The target is the major MR/P fimbria protein of Proteus mirabilis: ADQGHGTVKFVGSIIDAPCSITPDTENQTVPLGQISTAALKDGGRSNSRDFKISLENCTTETYKTVQTTFTGSEATEVLEGSLGIEGIAKNAAVVITDAGGKQIKLGTPSAAQNLRDGNNDLNFAAYLQGSASEAAVPGDFTAIATFALTYQ

The starting design is an 88-residue minibinder: SALEEYYALLEKMLAGFKKSHNRWIANSNAMIAELEEQLKDEGLSDKDRKILQKRLANLKQMKAIGKRQGEEMEQMYRDKMAAVRAAQ

Folding the sequences together gives this model.
């Protein structure tokens, strides 16, 4: 049988921006792990998990800084500006922070970070926040955010 | 039922998405308006005017891209809601 044939498909886009985003951080999954309801009790929270958006081939001739804005379904009932979860779990939300642990509220730009030529990492973290008023309901969950970079 | 609860969750999530997306749009519009106001300054050097014009063009481009992303996310929630209705 002839089994030595196949195809390789290459996909991408060309953009008018000072940096490229690495493919593995352009679309990524951040596992938050198994989180006990005890950790979420009375408005408690999980440990944070780091993630980053990696920029490559940056040039800083025209643009000197970058801000990141995350957008997603807000779970205001858990915490203002937090990211709502979908699934069997209830009464918890994802909080996205900068590298220093300060919340980046959905729809609001992060603090500006200086760009250097070449590679730049934009460092963030996420954790699961329990409700202060309602006990967390166990179960699997997902949460989806999109991000937009603003260069200045 | 479980399907009715899931549909209600999706409706809530769509509304919650619109909230953060509208905030992003509002912030984008404010940044654009600020640059447009700065460009009215007749004392700007040619160099500074070109820089501000380039930044303004980029902000408008990023706003257009982000609005398409938002439309895609809203459609995702509507598609999930339609799938729940089809399963009932």
């Amino acid at each position: 049988a002839d089994q030595g044939h196949g195809t390789v498909k290459f996909v991408g886009s060309i953009i008018d921006a000072p940096c490229s985003i690495t493919p593995d951080t352009e679309n990524q999954t951040v596992p938050l792990g198994q989180i006990s309801t005890a950790a979420l009790k009375d408005g408690g929270r999980s440990n944070s998990r780091d993630f980053k958006i990696s920029l490559e081939n940056c040039t800083t001739e025209t643009y000197k800084t970058v801000q990141t804005t995350f957008t997603g379904s807000e779970a205001t009932e858990v915490l203002e500006g937090s990211l709502g979860i979908e699934g069997i779990a209830k009464n918890a939300a994802v909080v996205i922070t900068d590298a220093g642990g300060k919340q980046i509220k959905l729809g609001t730009p992060s603090a500006a970070q200086n760009l250097r030529d070449g590679n730049n990492d934009l460092n963030f973290a996420a954790y699961l926040q329990g409700s202060a008023s309602e006990a967390a309901v166990p179960g699997d969950f997902t949460a989806i955010a999109t991000f937009a970079l603003t260069y200045q | 039922s479980a399907l009715e609860e899931y549909y209600a969750l999706l409706e809530k999530m769509l509304a919650g998405f619109k909230k953060s997306h509208n905030r992003w749009i509002a912030n984008s519009n404010a940044m654009i308006a600020e640059l447009e106001e700065q460009l009215k300054d007749e004392g700007l050097s040619d160099k500074d005017r070109k820089i501000l014009q380039k930044r303004l063009a980029n902000l408008k481009q990023m706003k257009a891209i982000g609005k398409r992303q938002g439309e895609e996310m809203e459609q995702m929630y509507r598609d999930k809601m339609a799938a729940v209705r089809a399963a009932q």

The site spans strands and loops of the target. Binder helix 1 runs along target residues Thr69 to Glu77 and reaches the loops carrying Glu86 and Pro109, while helix 2 meets target Thr62, Tyr63 and Gln152. The strands offer mostly threonines, and the loops supply glutamates and exposed backbone.

All structures and binding effects are computed, not measured. Each variant changes the binder and is compared with the baseline, the best design up to that point.

## Variant 1

With p.Phe17Tyr, p.Ser20Asn and p.Trp24Thr, the design ranks level with the baseline, which is retained. Tyr17 covers target Thr71 to Ser73 as phenylalanine does, and Asn20 adds a hydrogen bond to the backbone of target Leu106. The smaller Thr24 gives up target Ala148 but hydrogen-bonds to target Thr71. Nearby, binder Gly16 loses its backbone bond to target Glu74, so gains and losses may cancel.

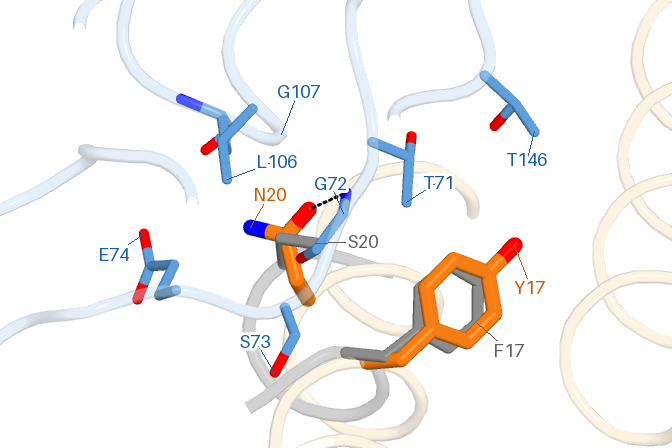
Substitutions p.Ser20Asn and p.Phe17Tyr, with old side chains in gray, new ones in orange, and target residues including Thr71 to Glu74 and Leu106 in blue. Only one of the repeated predictions is pictured each time, with dashes for its possible hydrogen bonds; a bond that most other predictions lack is treated as absent in the text.

## Variant 2

Substitution p.Ser20Arg ranks far lower and is dropped. Binder Ser20 sits against target Glu74 and Leu106 and hydrogen-bonds to the backbone of target Gly72. With arginine, the binder cannot be placed reliably on the target. The likely reason is that this close approach has room for serine or asparagine, but not for a long, charged side chain.

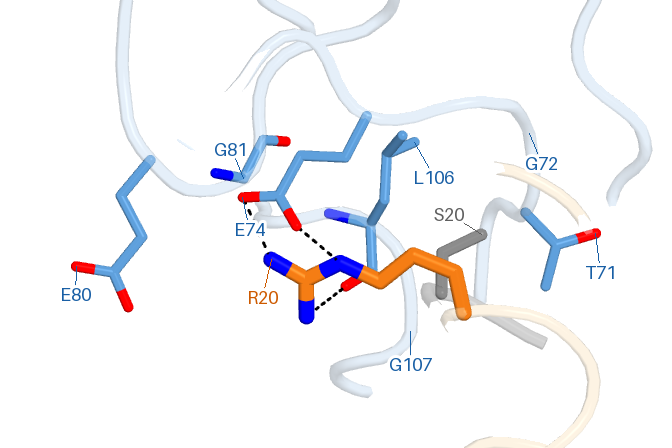
Substitution p.Ser20Arg beside target Gly72, Glu74 and Leu106.

## Variant 3

Combining p.Tyr6Arg, p.Lys54Ala and p.Asn58Thr leaves the rank essentially unchanged, and the baseline stands. Arg6 replaces tyrosine's packing and hydrogen bond to target Glu86 with a salt bridge. Ala54 loses lysine's contact with target Thr62, while its backbone and Thr58 both hydrogen-bond to target Tyr63. The new polar contacts may simply offset the lost packing.

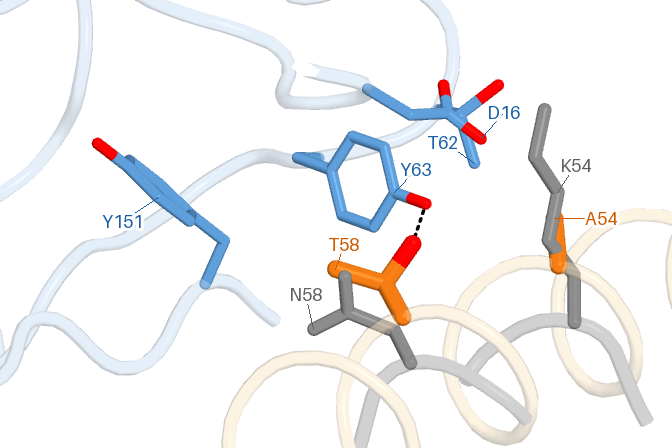
Substitutions p.Asn58Thr and p.Lys54Ala near target Asp16, Thr62 and Tyr63.

## Variant 4

The p.Arg55Trp variant ranks higher and becomes the baseline. Arginine rests against target Gln152; tryptophan keeps that contact, also lies against target Tyr63, and hydrogen-bonds to the backbone of target Thr62. The indole probably suits this spot because it combines a broad face with a hydrogen-bond donor. Binder Asn58 and Gln61 also gain bonds to the backbone of target Asp16, suggesting that helix 2 is better seated.

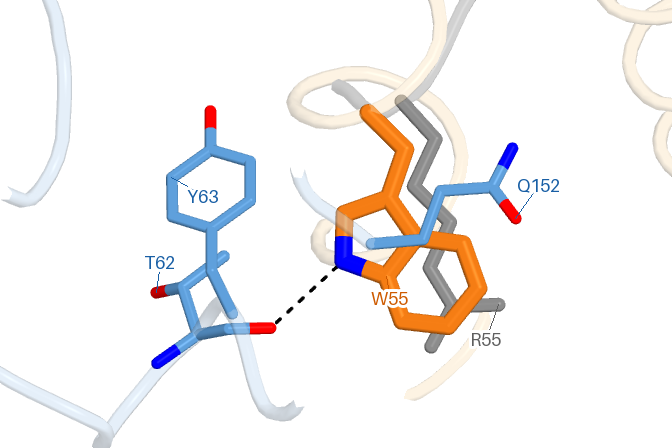
Substitution p.Arg55Trp with target Thr62, Tyr63 and Gln152.

## Variant 5

Together, p.Lys19Arg, p.Met31Leu and p.Leu35Tyr rank slightly higher, and all are carried forward. Leu35 only grazes target Gln152, whereas Tyr35 packs against it and forms a hydrogen bond. Arg19 keeps the salt bridge to target Glu74 but loses lysine's links to target Thr76 and Glu80, and Leu31 gives up methionine's contact with target Pro109. The tyrosine's longer reach is a plausible contributor, though its effect is not isolated.

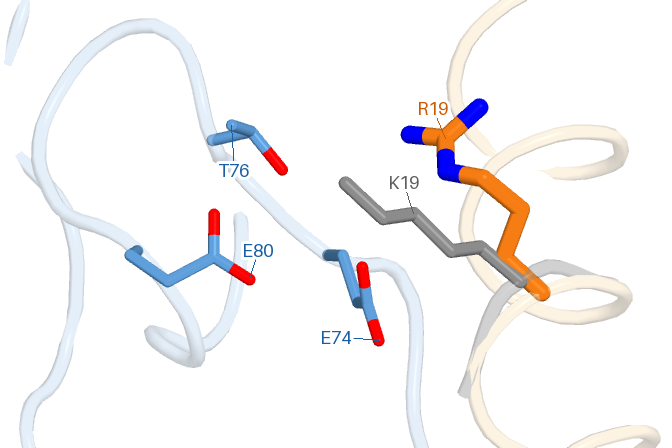
Substitution p.Lys19Arg with target Glu74, Thr76 and Glu80.

## Variant 6

No appreciable change in rank follows p.Ile51Thr, so isoleucine stays. Either side chain only brushes target Thr62, which suggests that polarity matters little at this edge of the interface.

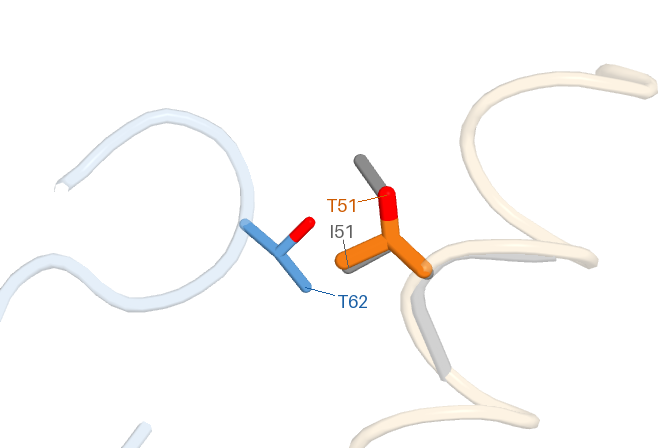
Substitution p.Ile51Thr next to target Thr62.

## Variant 7

Substitution p.Met62Thr ranks on a par with the baseline and is not adopted. Methionine makes glancing contact with target Ile15 and Leu149, and threonine does so with target Ala148 and Leu149. Shortening the side chain apparently costs little because it is so loosely engaged.

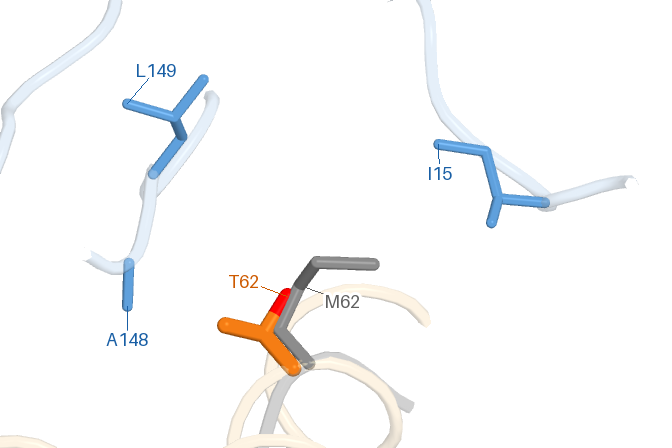
Substitution p.Met62Thr near target Ile15, Ala148 and Leu149.

## Variant 8

With p.Met62Ile the design ranks about the same, and methionine remains. The branched, nonpolar isoleucine skims the target strand from Ala148 to Tyr151 without settling against it. Binder Gln61 also loses its hold on target Asp16, at no evident cost.

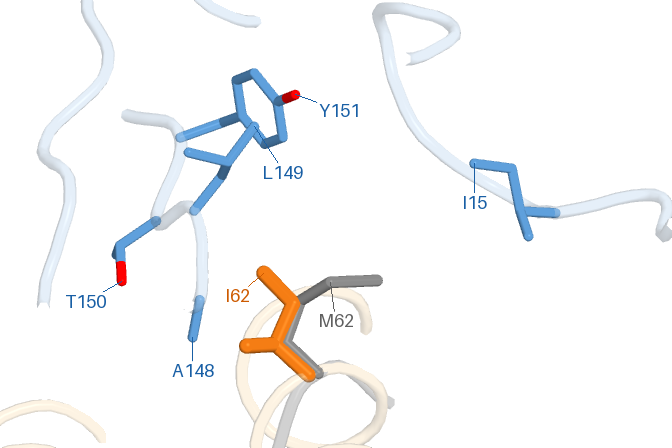
Substitution p.Met62Ile with target Ile15 and Ala148 to Tyr151.

## Variant 9

The set p.Phe17Asn, p.Tyr35Ser and p.Lys54Asn ranks far lower and is discarded. Asn17 keeps target Ser73 but no longer covers target Thr71 and Gly72. Ser35 falls short of target Gln152, and Asn54 loses both the packing on target Thr62 and the backbone hydrogen bond to target Tyr63. Shrinking side chains in separate patches probably removes too much contact surface, although no single substitution can be blamed.

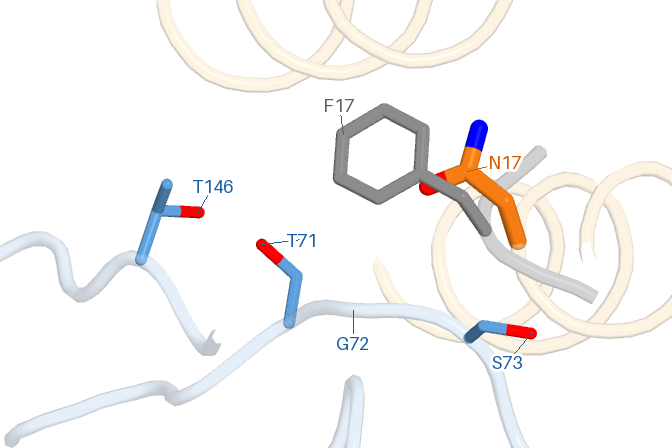
Substitution p.Phe17Asn with target Thr71, Gly72 and Ser73.

## Variant 10

The p.Asn58His variant ranks alongside the baseline and is set aside. Histidine preserves asparagine's bond to the backbone of target Asp16 and its contact with target Tyr63, and the ring also reaches target Ala17 and Tyr151. The contacts do not explain why this extra packing brings no gain.

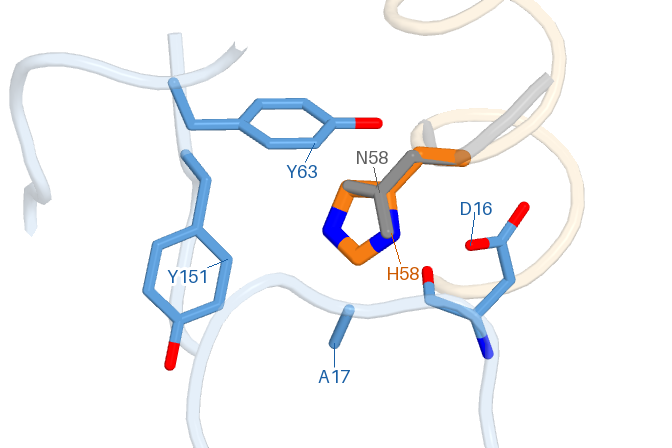
Substitution p.Asn58His among target Asp16, Ala17, Tyr63 and Tyr151.

## Variant 11

Introducing p.Trp24Tyr, p.Leu31Trp and p.Lys54His hardly moves the rank, and none is kept. Tyr24 covers target Thr69, Thr71 and Ala148 as tryptophan does, and His54 reproduces lysine's contacts. Trp31 reaches target Gln67, Pro109 and Thr150, far more than leucine engages. However, binder Leu9 loses contact with target Glu86, and binder Met13 with target Ile85, which may offset that gain.

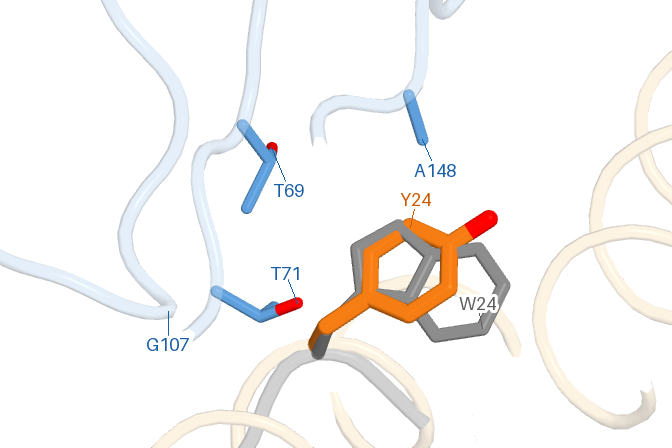
Substitution p.Trp24Tyr with target Thr69, Thr71 and Ala148.

## Variant 12

On its own, p.Phe17Tyr ranks level with the baseline, so phenylalanine is retained. Both rings lie over target Thr71, Gly72 and Ser73. The added hydroxyl finds no hydrogen-bond partner on the target, suggesting that the ring does the work.

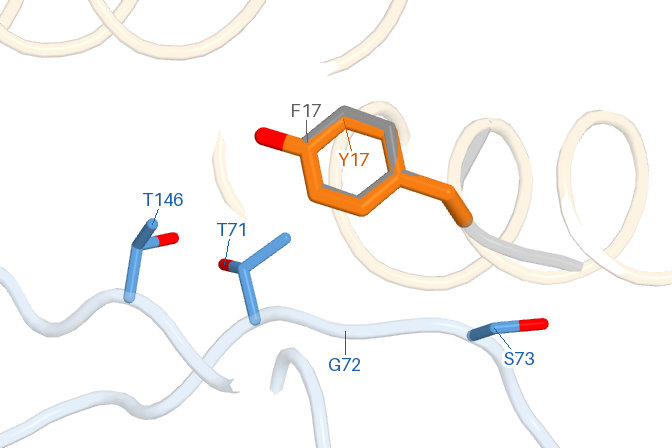
Substitution p.Phe17Tyr beside target Thr71 to Ser73.

## Variant 13

The combination of p.Asn27Phe, p.Lys54Ala and p.Leu59Gln ranks higher and becomes the baseline. Phe27 trades asparagine's hydrogen bond to the backbone of target Gly107 for packing on target Pro109 and Thr150. Ala54 loses contact with target Thr62 but keeps its backbone bond to target Tyr63, and Gln59, like leucine, scarcely reaches target Thr150. An aromatic ring against nonpolar proline and threonine surfaces is a plausible source of the gain, but the substitutions are not tested separately.

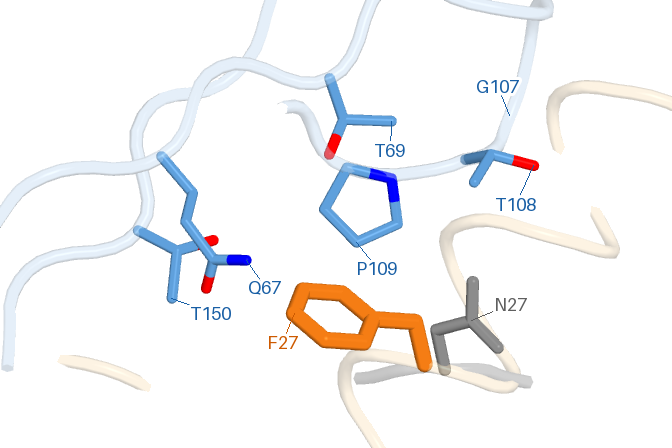
Substitution p.Asn27Phe with target Gly107, Pro109 and Thr150.

## Variant 14

A variant carrying p.Leu9Arg, p.Phe17Tyr and p.Ala54Lys ranks much the same, leaving the baseline in place. Arg9 exchanges leucine's packing on target Glu86 for hydrogen bonds to the backbone of target Ile85, Gly87 and Ala89. Tyr17 adds contact with target Ser73, and Lys54 regains target Thr62. These additions may be balanced by packing that binder Tyr6 and Met13 lose on target Glu86 and Ile85, respectively.

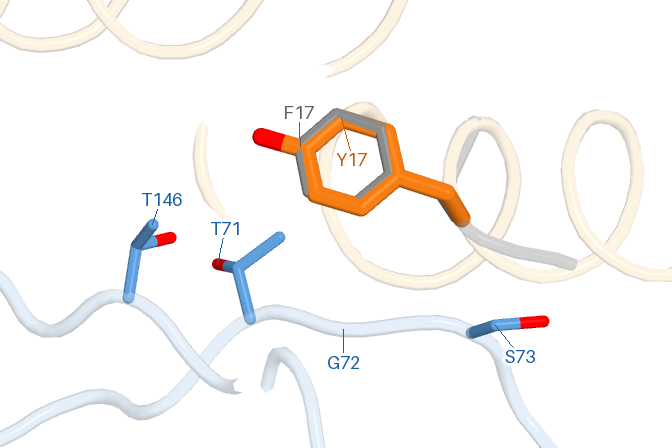
Substitution p.Phe17Tyr with target Thr71, Gly72, Ser73 and Thr146.

## Overall design and target preferences

The best design carries p.Lys19Arg, p.Asn27Phe, p.Met31Leu, p.Leu35Tyr, p.Lys54Ala, p.Arg55Trp and p.Leu59Gln. It ranks far higher than the start, and its interface is predicted with confidence.

Its sequence is: SALEEYYALLEKMLAGFKRSHNRWIAFSNALIAEYEEQLKDEGLSDKDRKILQAWLANQKQMKAIGKRQGEEMEQMYRDKMAAVRAAQ

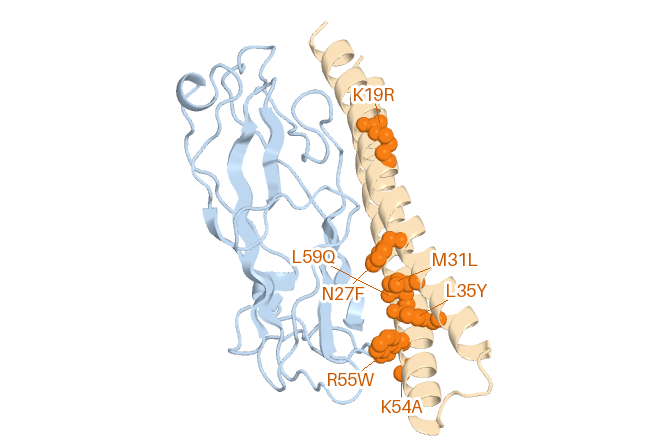
The final complex, with the target in pale blue, the binder in pale orange, and side chains that differ from the start as orange spheres.

The predictions favor aromatic side chains spread along the site. On helix 1, phenylalanine or tyrosine at position 17 covers target Thr71 and Gly72, Phe27 meets target Pro109 and Thr150, and Tyr35 reaches target Gln152, although the evidence that these rings help comes from combined substitutions. On helix 2, Trp55 against target Tyr63 and Gln152 is the one gain traced to a single change. Polar contacts complete the interface: basic binder residues 12, 19, 23 and 80 pair with target Glu77, Glu74 and Glu86, and asparagine or histidine at binder position 58 bonds to the backbone of target Asp16.

The predictions also favor a compact residue at binder position 20. They argue against arginine there, and against shrinking positions 17, 35 and 54 to small polar residues together. Binder positions 24, 51 and 62 tolerate the changes tried, and extra contacts from positions 9, 31 or 58 bring no clear gain in predicted binding in the variants that carry them.